# Side-chain swaps in a nanobody against a DUF4326 protein

The target was a DUF4326 domain-containing protein from Alphaproteobacteria: MSKPVRVQLKRTKGWKMPPNTVKVDRSTKWGNPFTASGCREAGYYGSDAAINARCVDAFSVWLGPSWRCNWDGPASEAARALILSDIAKLRGKNLACWCKPGDPCHADVLLEIANSGEQS

The starting binder was a nanobody (VHH): EVQLLESGGGEVQPGGSLRLSCAASGFTFSDYYMSWYRQAPGKQREWVSVINDDGNTAYAESVKGRFTISRDNAKNTLYLQMSSLRAEDTAVYYCAKFLLDKIFEDFYWGQGTLVTVKP

The target site had a helical part, comprising W62, W71 and much of the stretch from P74 to S85, and a loop part between S27 and T35. Residues are numbered sequentially along each chain, not by an antibody scheme. All structures and binding effects described here were computed, and none was measured. The starting nanobody could not be placed on the target with confidence.

Variant 1. The swap V50→F, in the binder's CDR2, was expected to give a weaker binder than the start. It replaced a compact, branched side chain with a large aromatic ring. Neither version had a reliable pose, so no particular contact could be blamed.

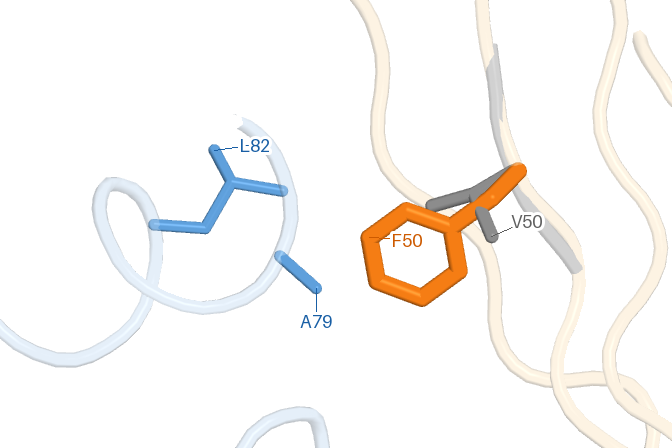
V50→F near target A79 and L82, with the old binder overlaid on the new pose, the old side chain gray, the new one orange and target residues blue. In every panel, a dashed line is a polar contact in that particular model; a bond that most other predictions lack is treated as absent in the text.

Variant 2. With F104→S in CDR3, the nanobody was expected to be a weaker binder than the start. Serine offers far less nonpolar surface than phenylalanine, but both poses were too uncertain to show whether that mattered.

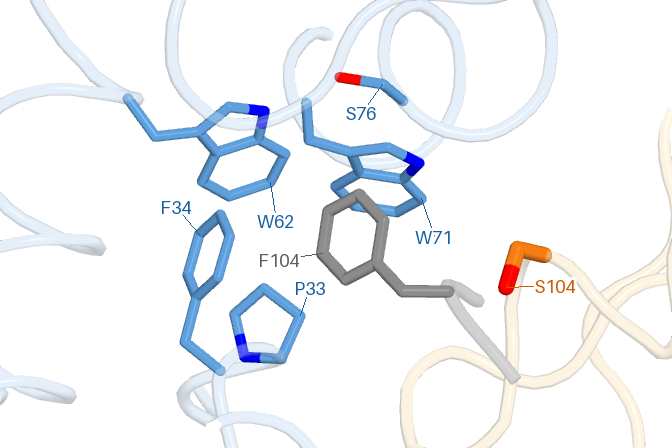
F104→S with target P33, F34, W62, W71 and S76.

Variant 3. D101→Y, also in CDR3, was predicted to weaken binding. A small acidic residue became a bulky neutral one, and the nanobody still had no well-defined position on the target.

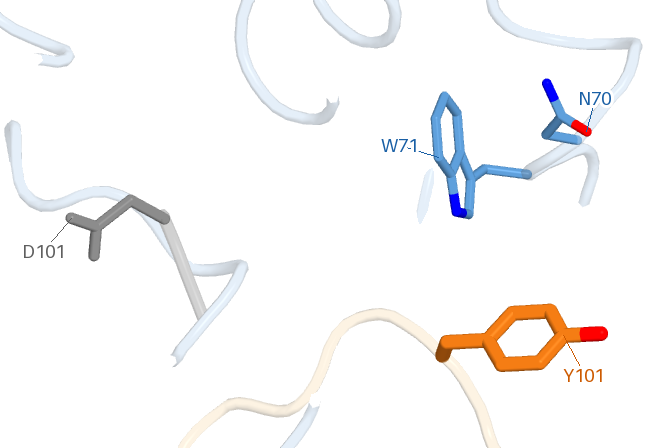
D101→Y near target N70 and W71, with the old binder overlaid on the new pose.

Variant 4. A second swap at binder position 104, F104→P, was expected to make a weaker binder than the start. Again there were no dependable contacts to read. Serine and proline both removed the aromatic ring, which suggested that the ring was useful.

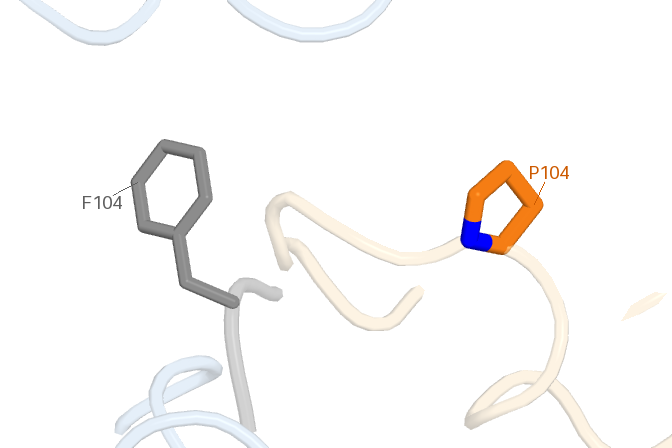
F104→P in overlay, with no target residue near enough to draw.

Variant 5. For A58→R in CDR2, the expectation was a weaker binder. Arginine put a long, positively charged chain where there had been only a methyl group. Without a trustworthy pose, the effects of size and charge could not be separated.

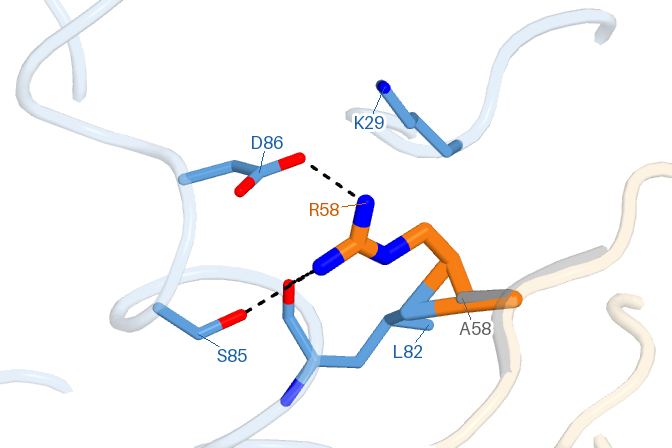
A58→R in overlay, with target K29, L82, S85 and D86.

Variant 6. The CDR3 swap E105→L was expected to yield a weaker binder than the start. It traded a negative charge for a hydrophobic group, but the placement remained uncertain and offered no explanation.

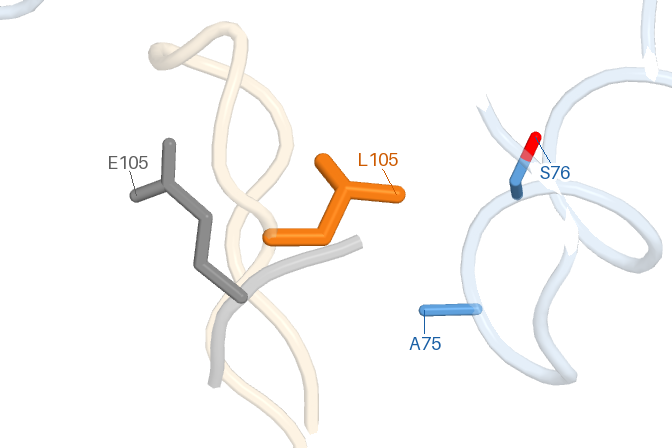
E105→L in overlay, with target A75 and S76.

Variant 7. L100→Y, in the same loop, lowered the predicted binding strength. Tyrosine is longer and flatter than leucine and ends in a polar hydroxyl. Neither model was firm enough to say which difference counted.

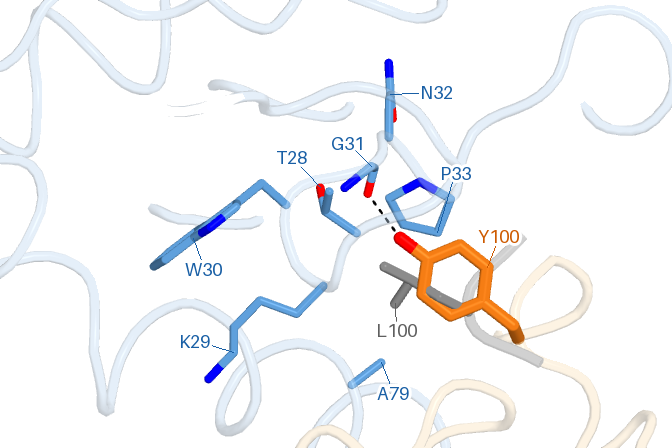
L100→Y with target residues T28 to P33 and A79.

Variant 8. The nanobody carrying I103→P in CDR3 was expected to be a weaker binder. Proline restricts the backbone and lacks the amide hydrogen needed to donate a hydrogen bond. Either could have hurt the loop, although no reliable pose was available to check.

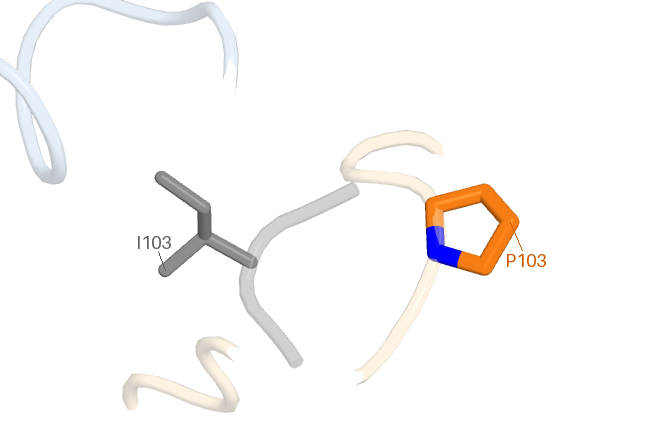
I103→P in overlay, with no target residue within drawing range.

Variant 9. Back in CDR2, A58→L was expected to produce a weaker binder, and the start remained the best design so far. The pose was still unresolved. Since neutral leucine and charged arginine both lost to alanine, size seemed the likelier problem.

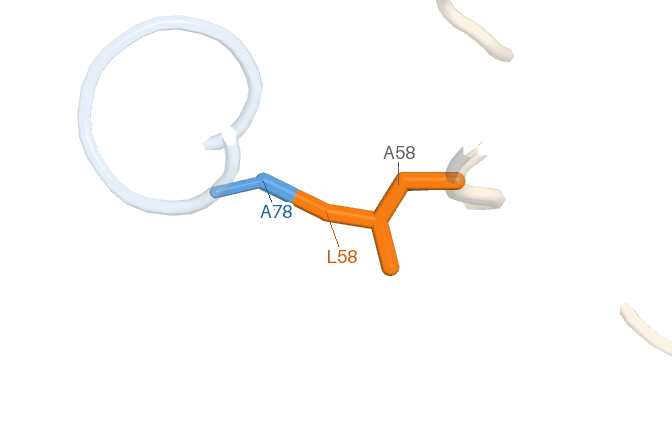
A58→L in overlay, with target A78.

Variant 10. With N52→S in CDR2, the nanobody was expected to be a much stronger binder, and it became the best design so far. It now had a confident pose, in which S52 only grazed target L82. So light a contact did not explain so large a gain. Perhaps the larger asparagine had kept CDR2 from settling against the helix, or had favored another loop shape. S52 was carried forward.

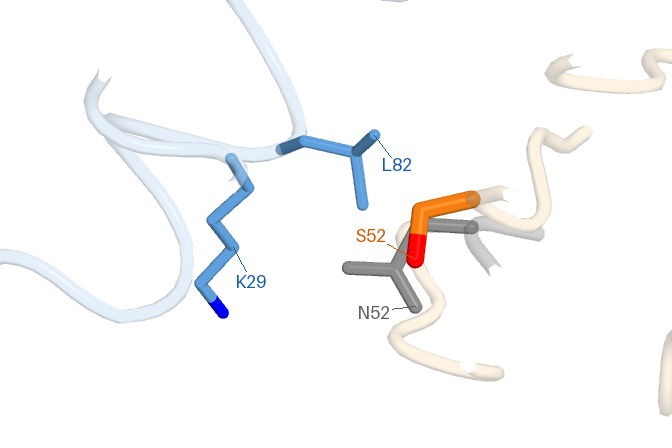
N52→S with target K29 and L82.

Variant 11. Adding A58→M to the S52 design gave what was expected to be a much weaker binder. Binder A58 had rested against target A81 and L82, whereas with methionine the complex could no longer be modelled confidently. Methionine is nonpolar, like those partners, so the likely trouble was space: a methyl group lets CDR2 approach the helix more closely than a long chain would.

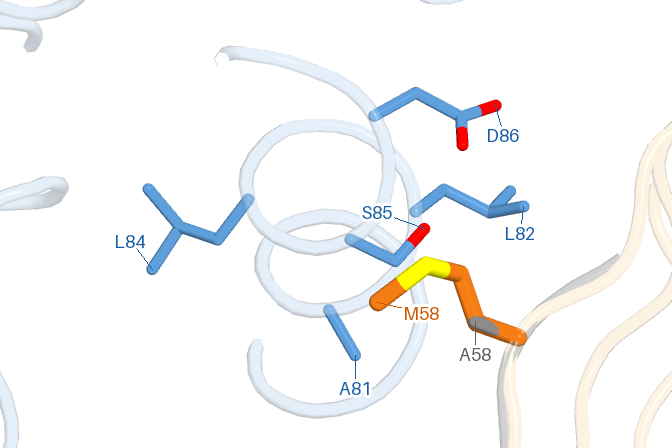
A58→M overlaid on the earlier design's pose, with target A81, L82, L84, S85 and D86.

Variant 12. F98→Y, in CDR3, was expected to make a far weaker binder than the best design so far. The phenylalanine ring had lain against target A75 and A78, and adding a single hydroxyl left the pose uncertain. Alanine side chains offer no hydrogen-bond partner, so the hydroxyl may have been costly to bury, or simply too large to fit.

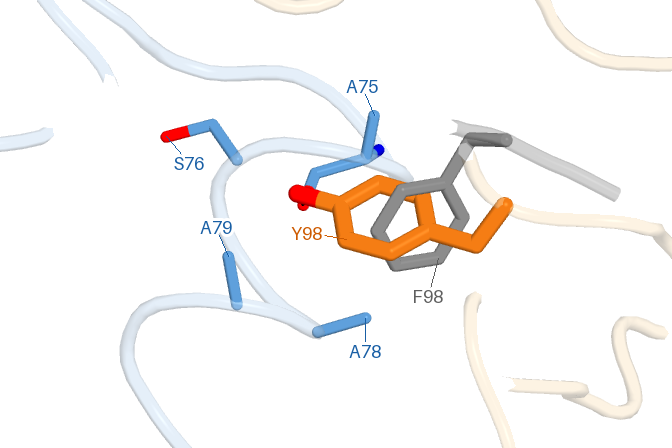
F98→Y with target A75, S76, A78 and A79.

Variant 13. For D101→T in CDR3, the prediction was a much weaker binder. Binder D101 had only brushed target P33 and T35, yet with threonine the nanobody lost its defined placement. Those faint contacts did not account for the drop. Tyrosine had also fared worse here, so the aspartate's charge or its influence on loop shape may have mattered.

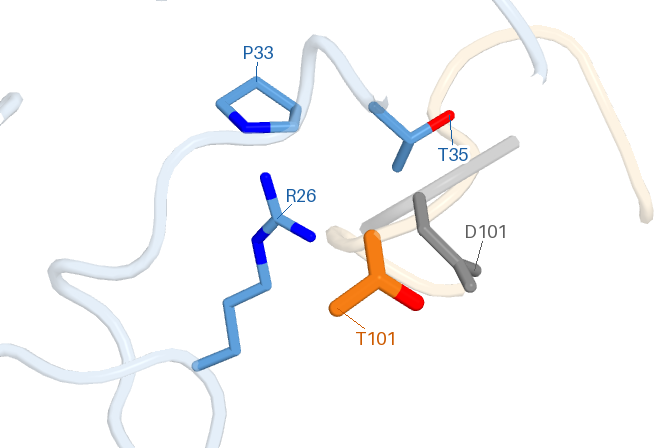
D101→T with target R26, P33 and T35.

Variant 14. The CDR2 swap N56→D was expected to give a stronger binder. Asparagine had already leaned against target K29, and aspartate kept that contact while adding a salt bridge to the lysine. The two side chains are nearly the same shape, so the new negative charge was the probable source of the gain. The best design so far now carried S52 and D56.

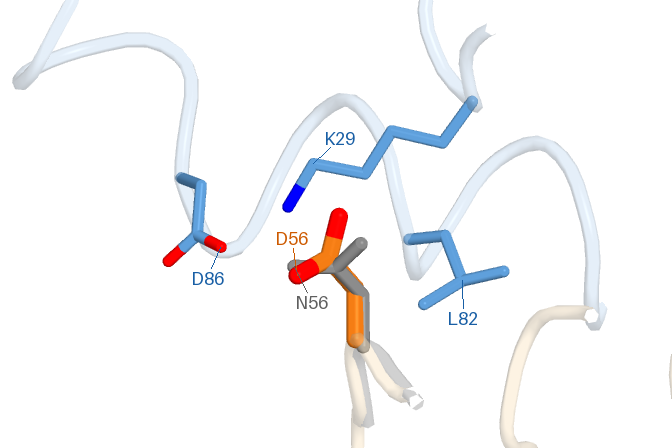
N56→D with target K29, L82 and D86.

Variant 15. After F107→V, near the end of CDR3, the nanobody was expected to be a stronger binder than the S52/D56 design. Phenylalanine had contacted target P74 and A75, while valine reached only P74. Elsewhere in the loop, however, the backbone of binder I103 gained a hydrogen bond to the backbone of target S76. The smaller side chain may have let CDR3 sit better against the helix. V107 joined S52 and D56 in the best design so far.

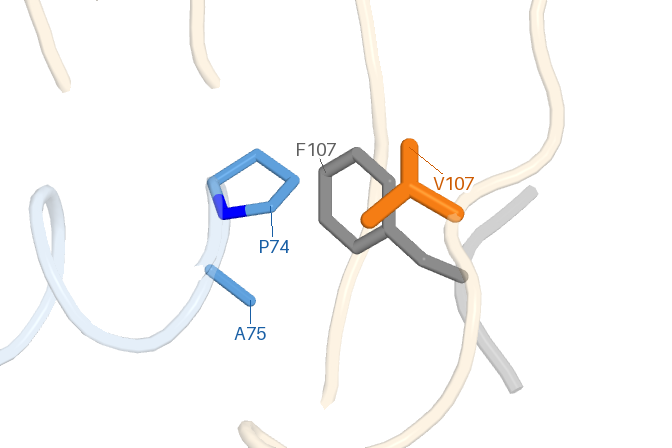
F107→V with target P74 and A75.

Variant 16. A58→L, this time in the CDR2 of the three-swap design, was expected to make a much weaker binder and was not kept. Alanine's fit against target A81 and L82 gave way to an unreliable pose. As with arginine, methionine and the earlier leucine, the result pointed to a position with little room to spare.

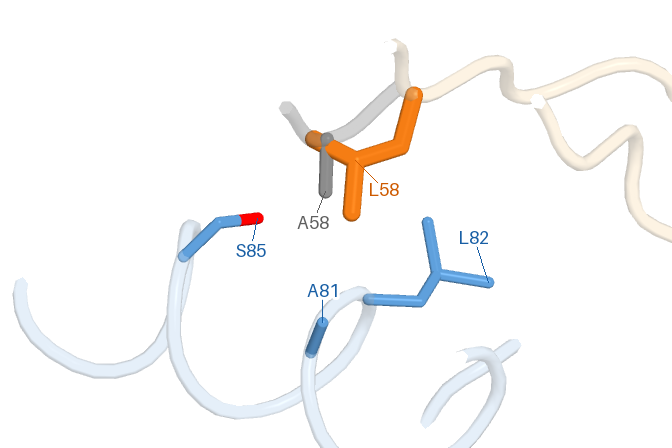
A58→L with target A81, L82 and S85.

The best design overall was variant 15, which combined N52→S, N56→D and F107→V. It had a confidently modelled interface and was expected to be a much stronger binder than the start.

Its sequence was: EVQLLESGGGEVQPGGSLRLSCAASGFTFSDYYMSWYRQAPGKQREWVSVISDDGDTAYAESVKGRFTISRDNAKNTLYLQMSSLRAEDTAVYYCAKFLLDKIFEDVYWGQGTLVTVKP

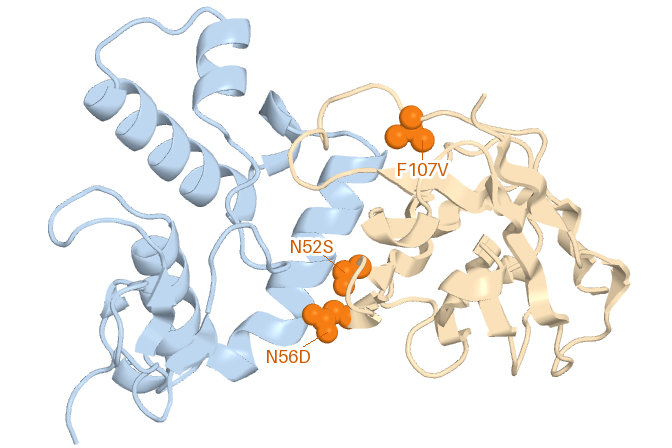
The whole final complex, with the target pale blue, the binder pale orange and the side chains that differ from the start as orange spheres.

Against this target, the predictions favored a close, largely nonpolar fit along the helical stretch from P74 to L82. Binder Y37, V107 and W109 gathered around target P74, and Y37 also hydrogen-bonded to its backbone. Binder F98 covered target A75, A78 and A79, while framework residue W47 met target E77, A78 and A81. Binder Y33, V50 and A58 shared target L82. Of these binder positions, 33, 37, 47 and 109 were never varied, so their roles rested on modelled contacts alone.

Hydrophobic CDR3 residues linked that surface to the target's loop. Binder L100 lay against target G31 and P33, binder I103 touched P33, W62, A75, S76 and A79, and binder F104 met F34, W71 and S76.

Around this core, the predictions favored a binder with a small serine at 52, an acidic residue at 56 to pair with target K29, alanine at 58 and a compact valine at 107. They disfavored extra bulk at 58, a hydroxyl on the ring at 98 and both replacements of D101. On thinner evidence, from variants without a reliable pose, they also favored keeping V50, L100, I103, F104 and E105.